# Side-chain changes in a minibinder for a bacterial hemerythrin-like protein

The starting design is an 82-residue helical minibinder that lays helices 1 and 3 against its target, a bacterial hemerythrin-like domain-containing protein. All structures and binding effects here are model predictions, and experiments could show otherwise.

Target sequence: MDTISSYMTSDHHRCDELFSQAEAAASGKDWSTIATGLQSFLDSMHHHFKMEEEVLFPAFEEHTGMNMGPTQVMRMEHIQMRELFDAMSDAVKQQDRDEFLGQAETLLVMMQQHNMKEEQMLYLMADRALAGEMEVVLQQMRAVGA

Starting design: SSPAEEQAARDKLTKEAIEIALDVMEEQLKDLEENGTTALDRALIVALKKERKDTREALKTSSDYIGIFLKAWAAIAGVINQ

The two are predicted to dock like this:
């Protein structure tokens, strides 16, 4: 049986793999290959954020009453990462490899720190706070973007 | 559930969240004490030990559990962000 922690941590790994593929393409592939890899990664992150922003974070906030806490910080970091997504997309459009790789390096650090705060704290708290609704919350997240 | 029962359930969840935060601080301290080599690492140890103590004391003297948790969370996040 999945928990919120196990399901969402596994999804972090899926997104990380797609990021690694997109970054690797930038070192030697043509721009259409780089663009395709980037889009696959961006789609994965958009889906991940949608599960959190539409299902997980609201459910956590409702059960705990923490509306100005960890989930608000995570939402602000999502905004920052979306700005990096846009910058990477723009670098692909301009065929600027150095800019793409520089933005990807910044995003890697931000993603690692963001995911660690979720996996070590927020997801564990969510497992506790949402234990009585675990299967409903998981089902709703699985249905996102379906 | 009545409003009072709902608040008691939220307080219980928040107290459990504070205990999780204390456990994470312990894990961070263990890692820093075993693997840390820099002056920054040593400063983080001092700050975490202070926050751990403050969190335990606040649980005895305050019922602002969300406030206690948010302060503990900020300390943990600060270590991660380093």

The middle of the site is rich in methionine. Binder A17, I20 and V24 on helix 1 cover target M121, L124, M125 and R128, while binder I66, F69, W73 and I76 on helix 3 span target M66, P70 and M121. Hydrogen bonds flank this patch, from binder R10 to the backbone of target E62 and from binder N81 to target Q113 and K117.

Every change is in the binder. Each mutant is made from, and compared with, the parent sequence, meaning the best design so far.

## 1. T14K and A17T

Together, T14K and A17T are expected to hurt binding badly. In helix 1, K14 keeps the threonine's contact with target M66 and adds G65, while residue 17 switches from target M125 to M66. Binder N81 also loses its hydrogen bond to target K117. Added polarity may suit these methionines poorly. Neither change is kept.

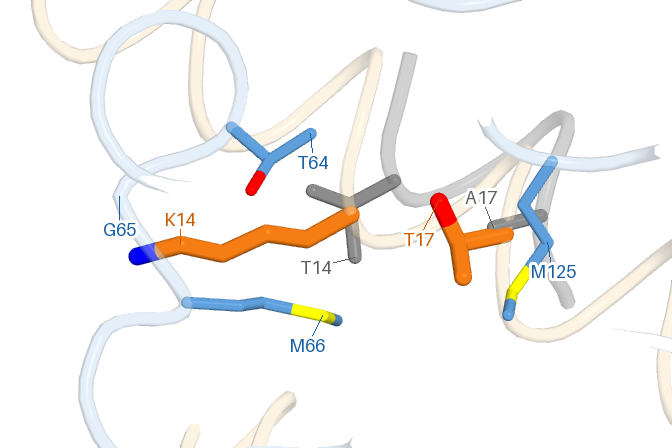
T14K and A17T, with old side chains in gray, new ones in orange and target T64, G65, M66 and M125 in blue. Each close-up shows one of several predicted models, with close polar atoms joined by dashes; the text follows the consensus of the predictions, so the two can differ.

## 2. R10Y and I20F

R10Y with I20F is expected to hurt severely, so the parent sequence stands. The mutant cannot be placed reliably on the target. Tyrosine may fail to replace the arginine's hydrogen bond to target E62, or phenylalanine may be too bulky where isoleucine meets target L124, M125 and R128.

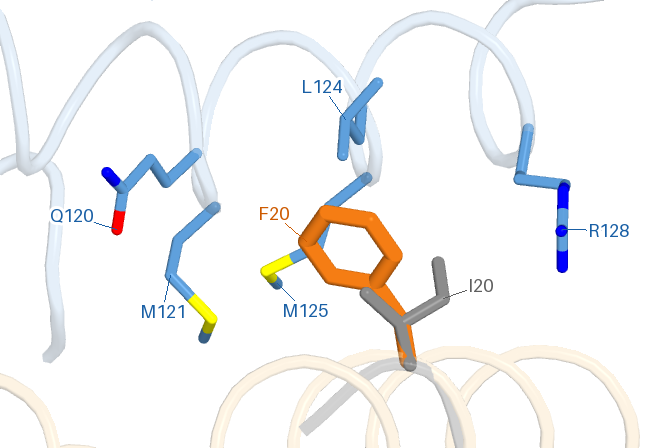
I20F, overlaid on the parent's pose, near target M121, L124, M125 and R128.

## 3. A74F

The single change A74F is expected to help greatly. This helix 3 alanine has no lasting contact with the target, whereas phenylalanine reaches target V73. Covering that nonpolar side chain probably extends the hydrophobic interface, enough to outweigh a lost contact between binder F69 and target M121. The mutant becomes the parent sequence.

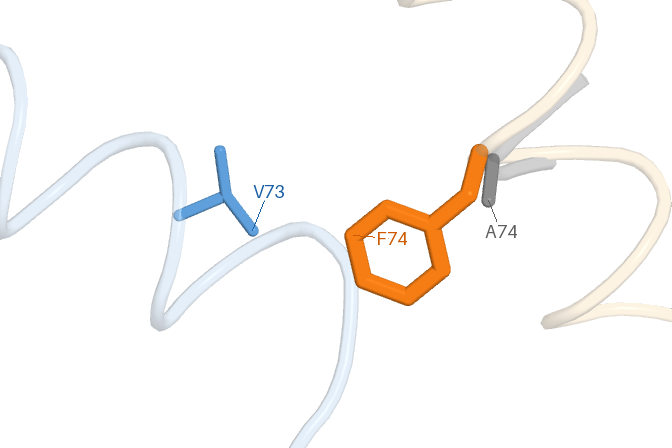
A74F beside target V73.

## 4. F69V and A77G

Combining F69V and A77G is expected to hurt a great deal, and no dependable binding mode emerges. In the parent, binder F69 covers target M66, P70 and M125, and binder A77 rests against target K117. Valine probably cannot span the same patch, and glycine may destabilize helix 3. Both are dropped.

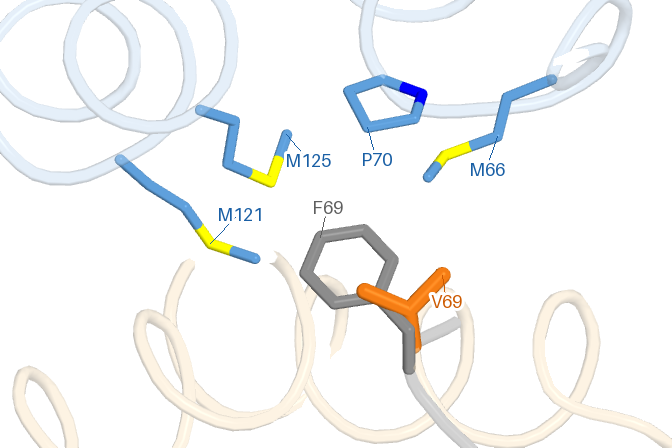
F69V among target M66, P70, M121 and M125.

## 5. T55V and I80M

The mutant with T55V and I80M is expected to hurt binding substantially and is set aside. Binder residue 55, in helix 2, makes no steady target contact in either form. Binder M80 retains target M116 and K117 and exchanges Q113 for Q120 and M121. These contacts do not explain so large a loss.

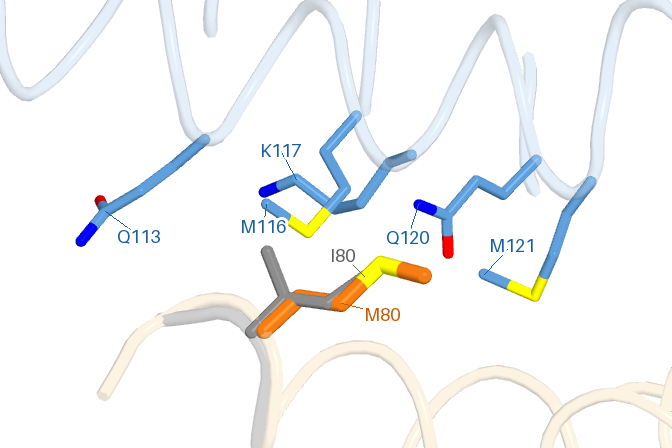
I80M with target Q113, M116, K117, Q120 and M121.

## 6. I80M and N81D

Little difference is expected from I80M with N81D, and the parent sequence stays. Binder residue 80 trades target Q113 for Q120. Aspartate turns the asparagine's hydrogen bond to target K117 into a salt bridge, but lies near the negative target E77, so gains and costs may cancel. Since I80M is tolerated here, either T55V accounts for the loss in mutant 5 or N81D compensates for the methionine.

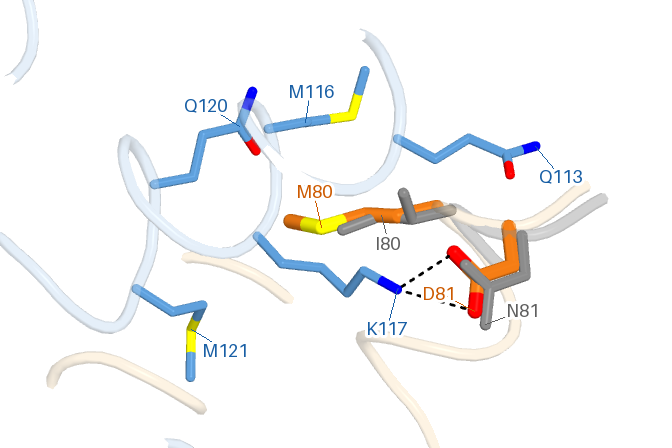
I80M and N81D facing target Q113, M116, K117 and Q120.

## 7. A21L and W73F

A21L and W73F are jointly expected to help. Leucine extends from helix 1 to target M121, which the alanine does not steadily reach. On helix 3, the smaller ring keeps target P70 and M121 and swaps M74 for V73, while binder I66 leaves target M66. Better enclosure of target M121 is a plausible reason, though neither change is tested alone. Both enter the parent sequence.

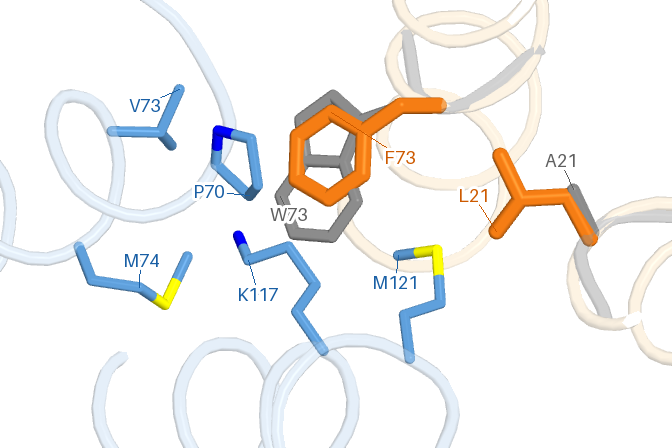
W73F and A21L with target P70, V73, M74 and M121.

## 8. A17W and V24H

Introducing A17W and V24H is expected to hurt sharply, leaving the binder's placement uncertain. Binder A17 lies on target M125, where tryptophan may not fit. Binder V24 only grazes target Q120 and M121, and a polar histidine may be a poor neighbor for that methionine. The pair is discarded.

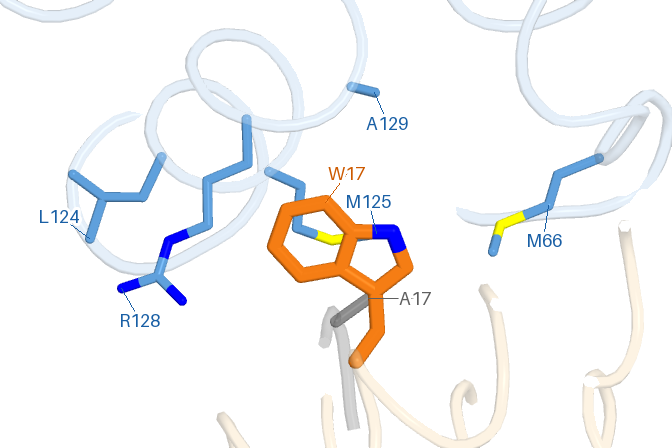
A17W near target M66, L124, M125, R128 and A129.

## 9. I20L and N81H

I20L plus N81H is expected to hurt heavily and is not kept. There is no trustworthy bound structure to interpret. Leucine branches differently from the isoleucine that fits target L124 and M125, and histidine may disturb the asparagine's hydrogen bonds with target Q113 and K117. Either could be responsible.

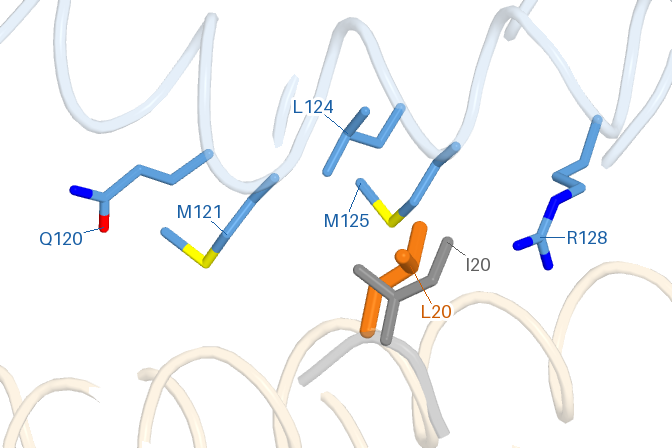
I20L, superimposed on the parent's pose, beside target M121, L124, M125 and R128.

## 10. R10F and I76L

The changes R10F and I76L are expected to hurt considerably. Phenylalanine still touches target T64 but cannot donate the arginine's hydrogen bond to the target E62 backbone. Leucine keeps the isoleucine's contact with target M121, and binder I66 replaces T14 against target M66. Losing the polar side chain may matter, as may the altered shape at binder position 76. The parent sequence is retained.

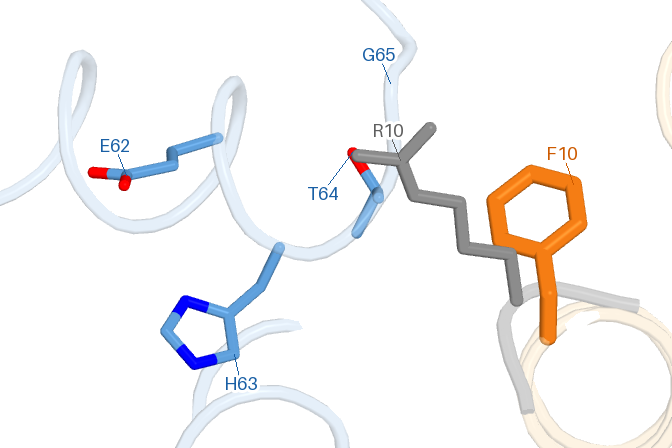
R10F next to target E62, H63, T64 and G65.

## 11. L21V and V24L

L21V with V24L is expected neither to help nor to hurt, and is not adopted. Shortened to valine, binder residue 21 only brushes target M121 and M125, while the longer residue 24 now sits firmly on target Q120 and M121. These positions are about a helical turn apart and may share the job of covering that surface.

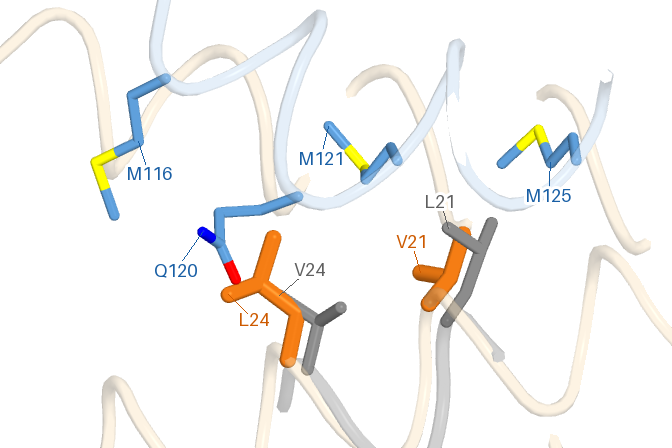
V24L and L21V with target M116, Q120, M121 and M125.

## 12. F73W and Q82L

Pairing F73W with Q82L is expected to hurt badly, so neither carries forward. The tryptophan keeps target P70 and M121 but meets L122 in place of V73. The binder shifts, and its R10 loses target E62 and T64. Terminal binder residue 82 has no stable target contact before or after. The larger ring may fit poorly now that binder L21 and F74 are present, although Q82L cannot be excluded.

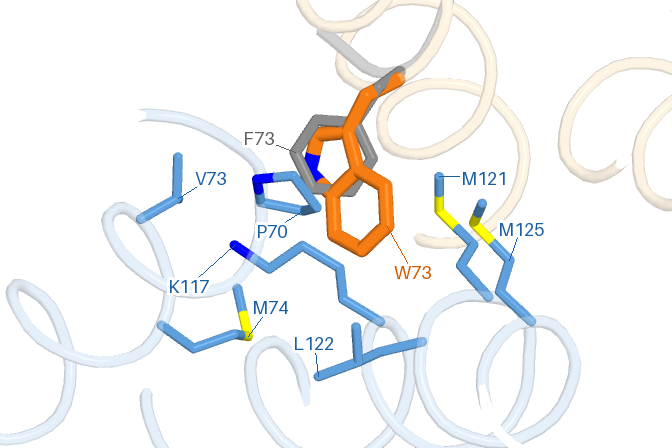
F73W amid target P70, V73, M74, M121 and L122.

## 13. F69S and N81Q

F69S and N81Q are expected to hurt by a wide margin and are dropped. Serine just skims target M66, giving up the ring's contacts with target P70 and M125. Glutamine keeps a hydrogen bond to target K117, but the backbone bond to target Q113 becomes a simple contact. Uncovering the nonpolar patch seems the likelier cause.

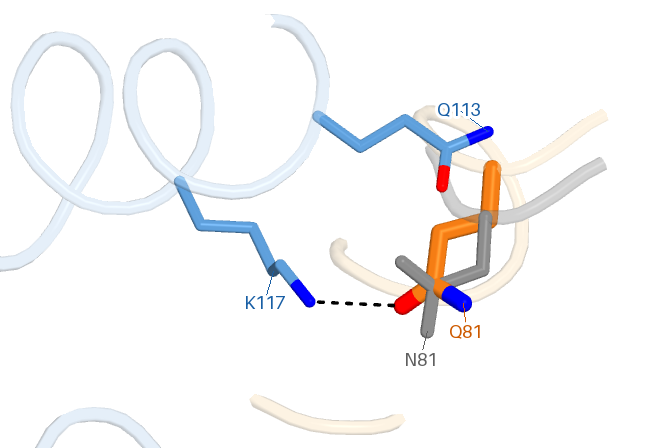
N81Q with target Q113 and K117.

## 14. L21V and A77Q

With L21V and A77Q, predicted binding is essentially unchanged. Valine again loosens contact with target M121, while binder I20 and V24 close onto it. Glutamine hydrogen-bonds to target K117, which the alanine hardly reaches. These gains may balance the shorter side chain, and the parent sequence remains.

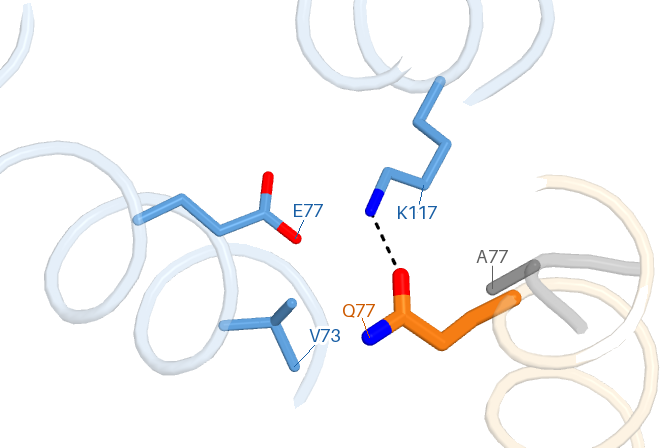
A77Q near target V73, E77 and K117.

## 15. R10M and L21H

R10M alongside L21H is expected to hurt severely, with no convincing bound arrangement. Methionine lacks the arginine's charge and its hydrogen bond to target E62, and histidine puts a polar ring where leucine covers target M121. The two possible costs cannot be separated, and neither change is kept.

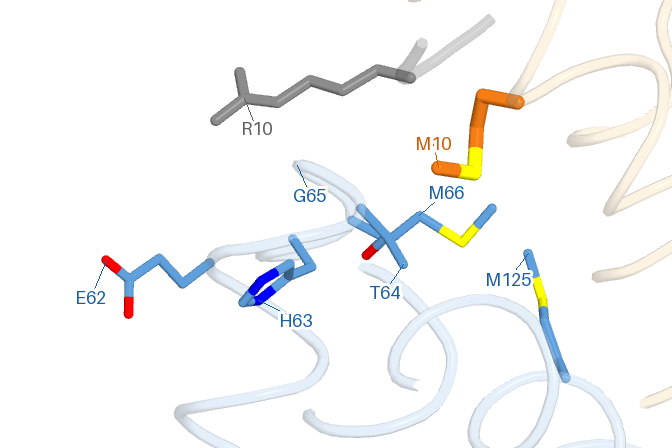
R10M beside target E62, H63, T64, G65 and M66.

## 16. F69H

On its own, F69H is expected to hurt greatly and is rejected. The binder no longer has a well-defined position. Histidine is aromatic but smaller and more polar than phenylalanine, which suggests that target M66, P70 and M125 need a large nonpolar partner. The mutants carrying valine and serine here fit that reading.

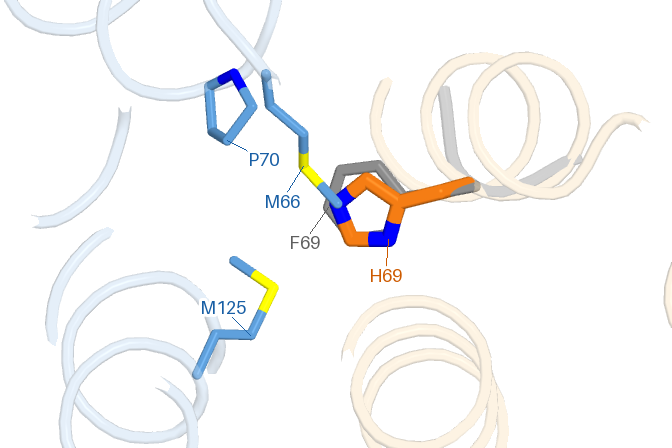
F69H, laid onto the parent's pose, with target M66, P70 and M125.

## 17. A17L and N81D

A17L combined with N81D is expected to help, and both are kept. Leucine holds the alanine's contact with target M125 and adds R128. Aspartate preserves the backbone bond to target Q113 and forms a salt bridge with target K117, despite the nearby target E77. Binder L21 gains target M125, while binder R10 loses its bond to target E62, so that bond appears dispensable. N81D brings no net gain in mutant 6, which hints at the leucine without isolating it.

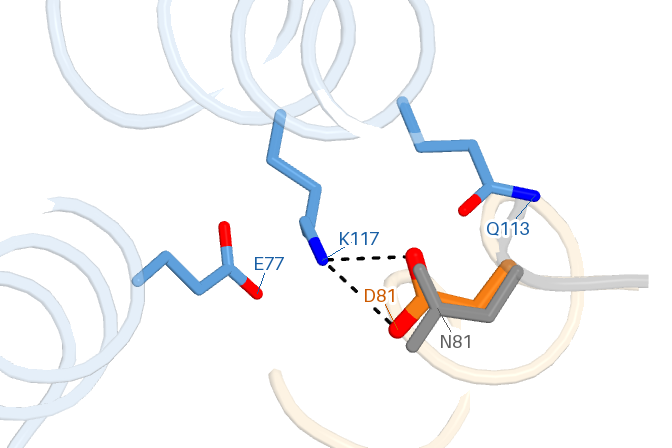
N81D with target E77, Q113 and K117.

## The resulting design and what the target favors

Mutant 17 is the best design overall. It carries A17L, A21L, W73F, A74F and N81D, and is predicted to bind far better than the starting design.

Final sequence: SSPAEEQAARDKLTKELIEILLDVMEEQLKDLEENGTTALDRALIVALKKERKDTREALKTSSDYIGIFLKAFFAIAGVIDQ

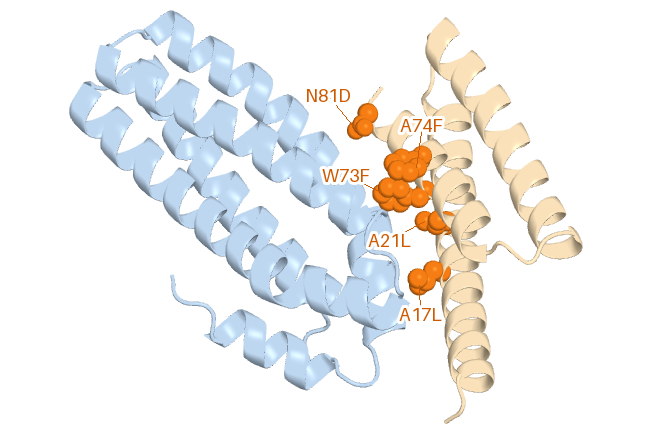
The final complex, with the target in pale blue, the binder in pale orange and side chains that differ from the start as orange spheres.

The predictions favor broad nonpolar coverage of the target's methionines. The clearest evidence, from single changes, is for phenylalanine at binder position 69, over target M66, P70 and M125, and at binder position 74, against target V73. Paired changes support binder F73 on target P70 and M121, and leucines at binder positions 17 and 21 on target M125 and M121. Binder I20, V24, I76 and I80 complete this surface, and some bulk can move between positions 21 and 24.

At the edges, the predictions favor aspartate or asparagine at binder position 81, facing target Q113 and K117, and keeping binder R10 near target T64. They argue against small or polar residues at binder position 69. Less certainly, because the changes come in pairs, they also disfavor polar side chains at binder positions 17, 21 and 24, large rings at 17 and 20, and glycine at 77.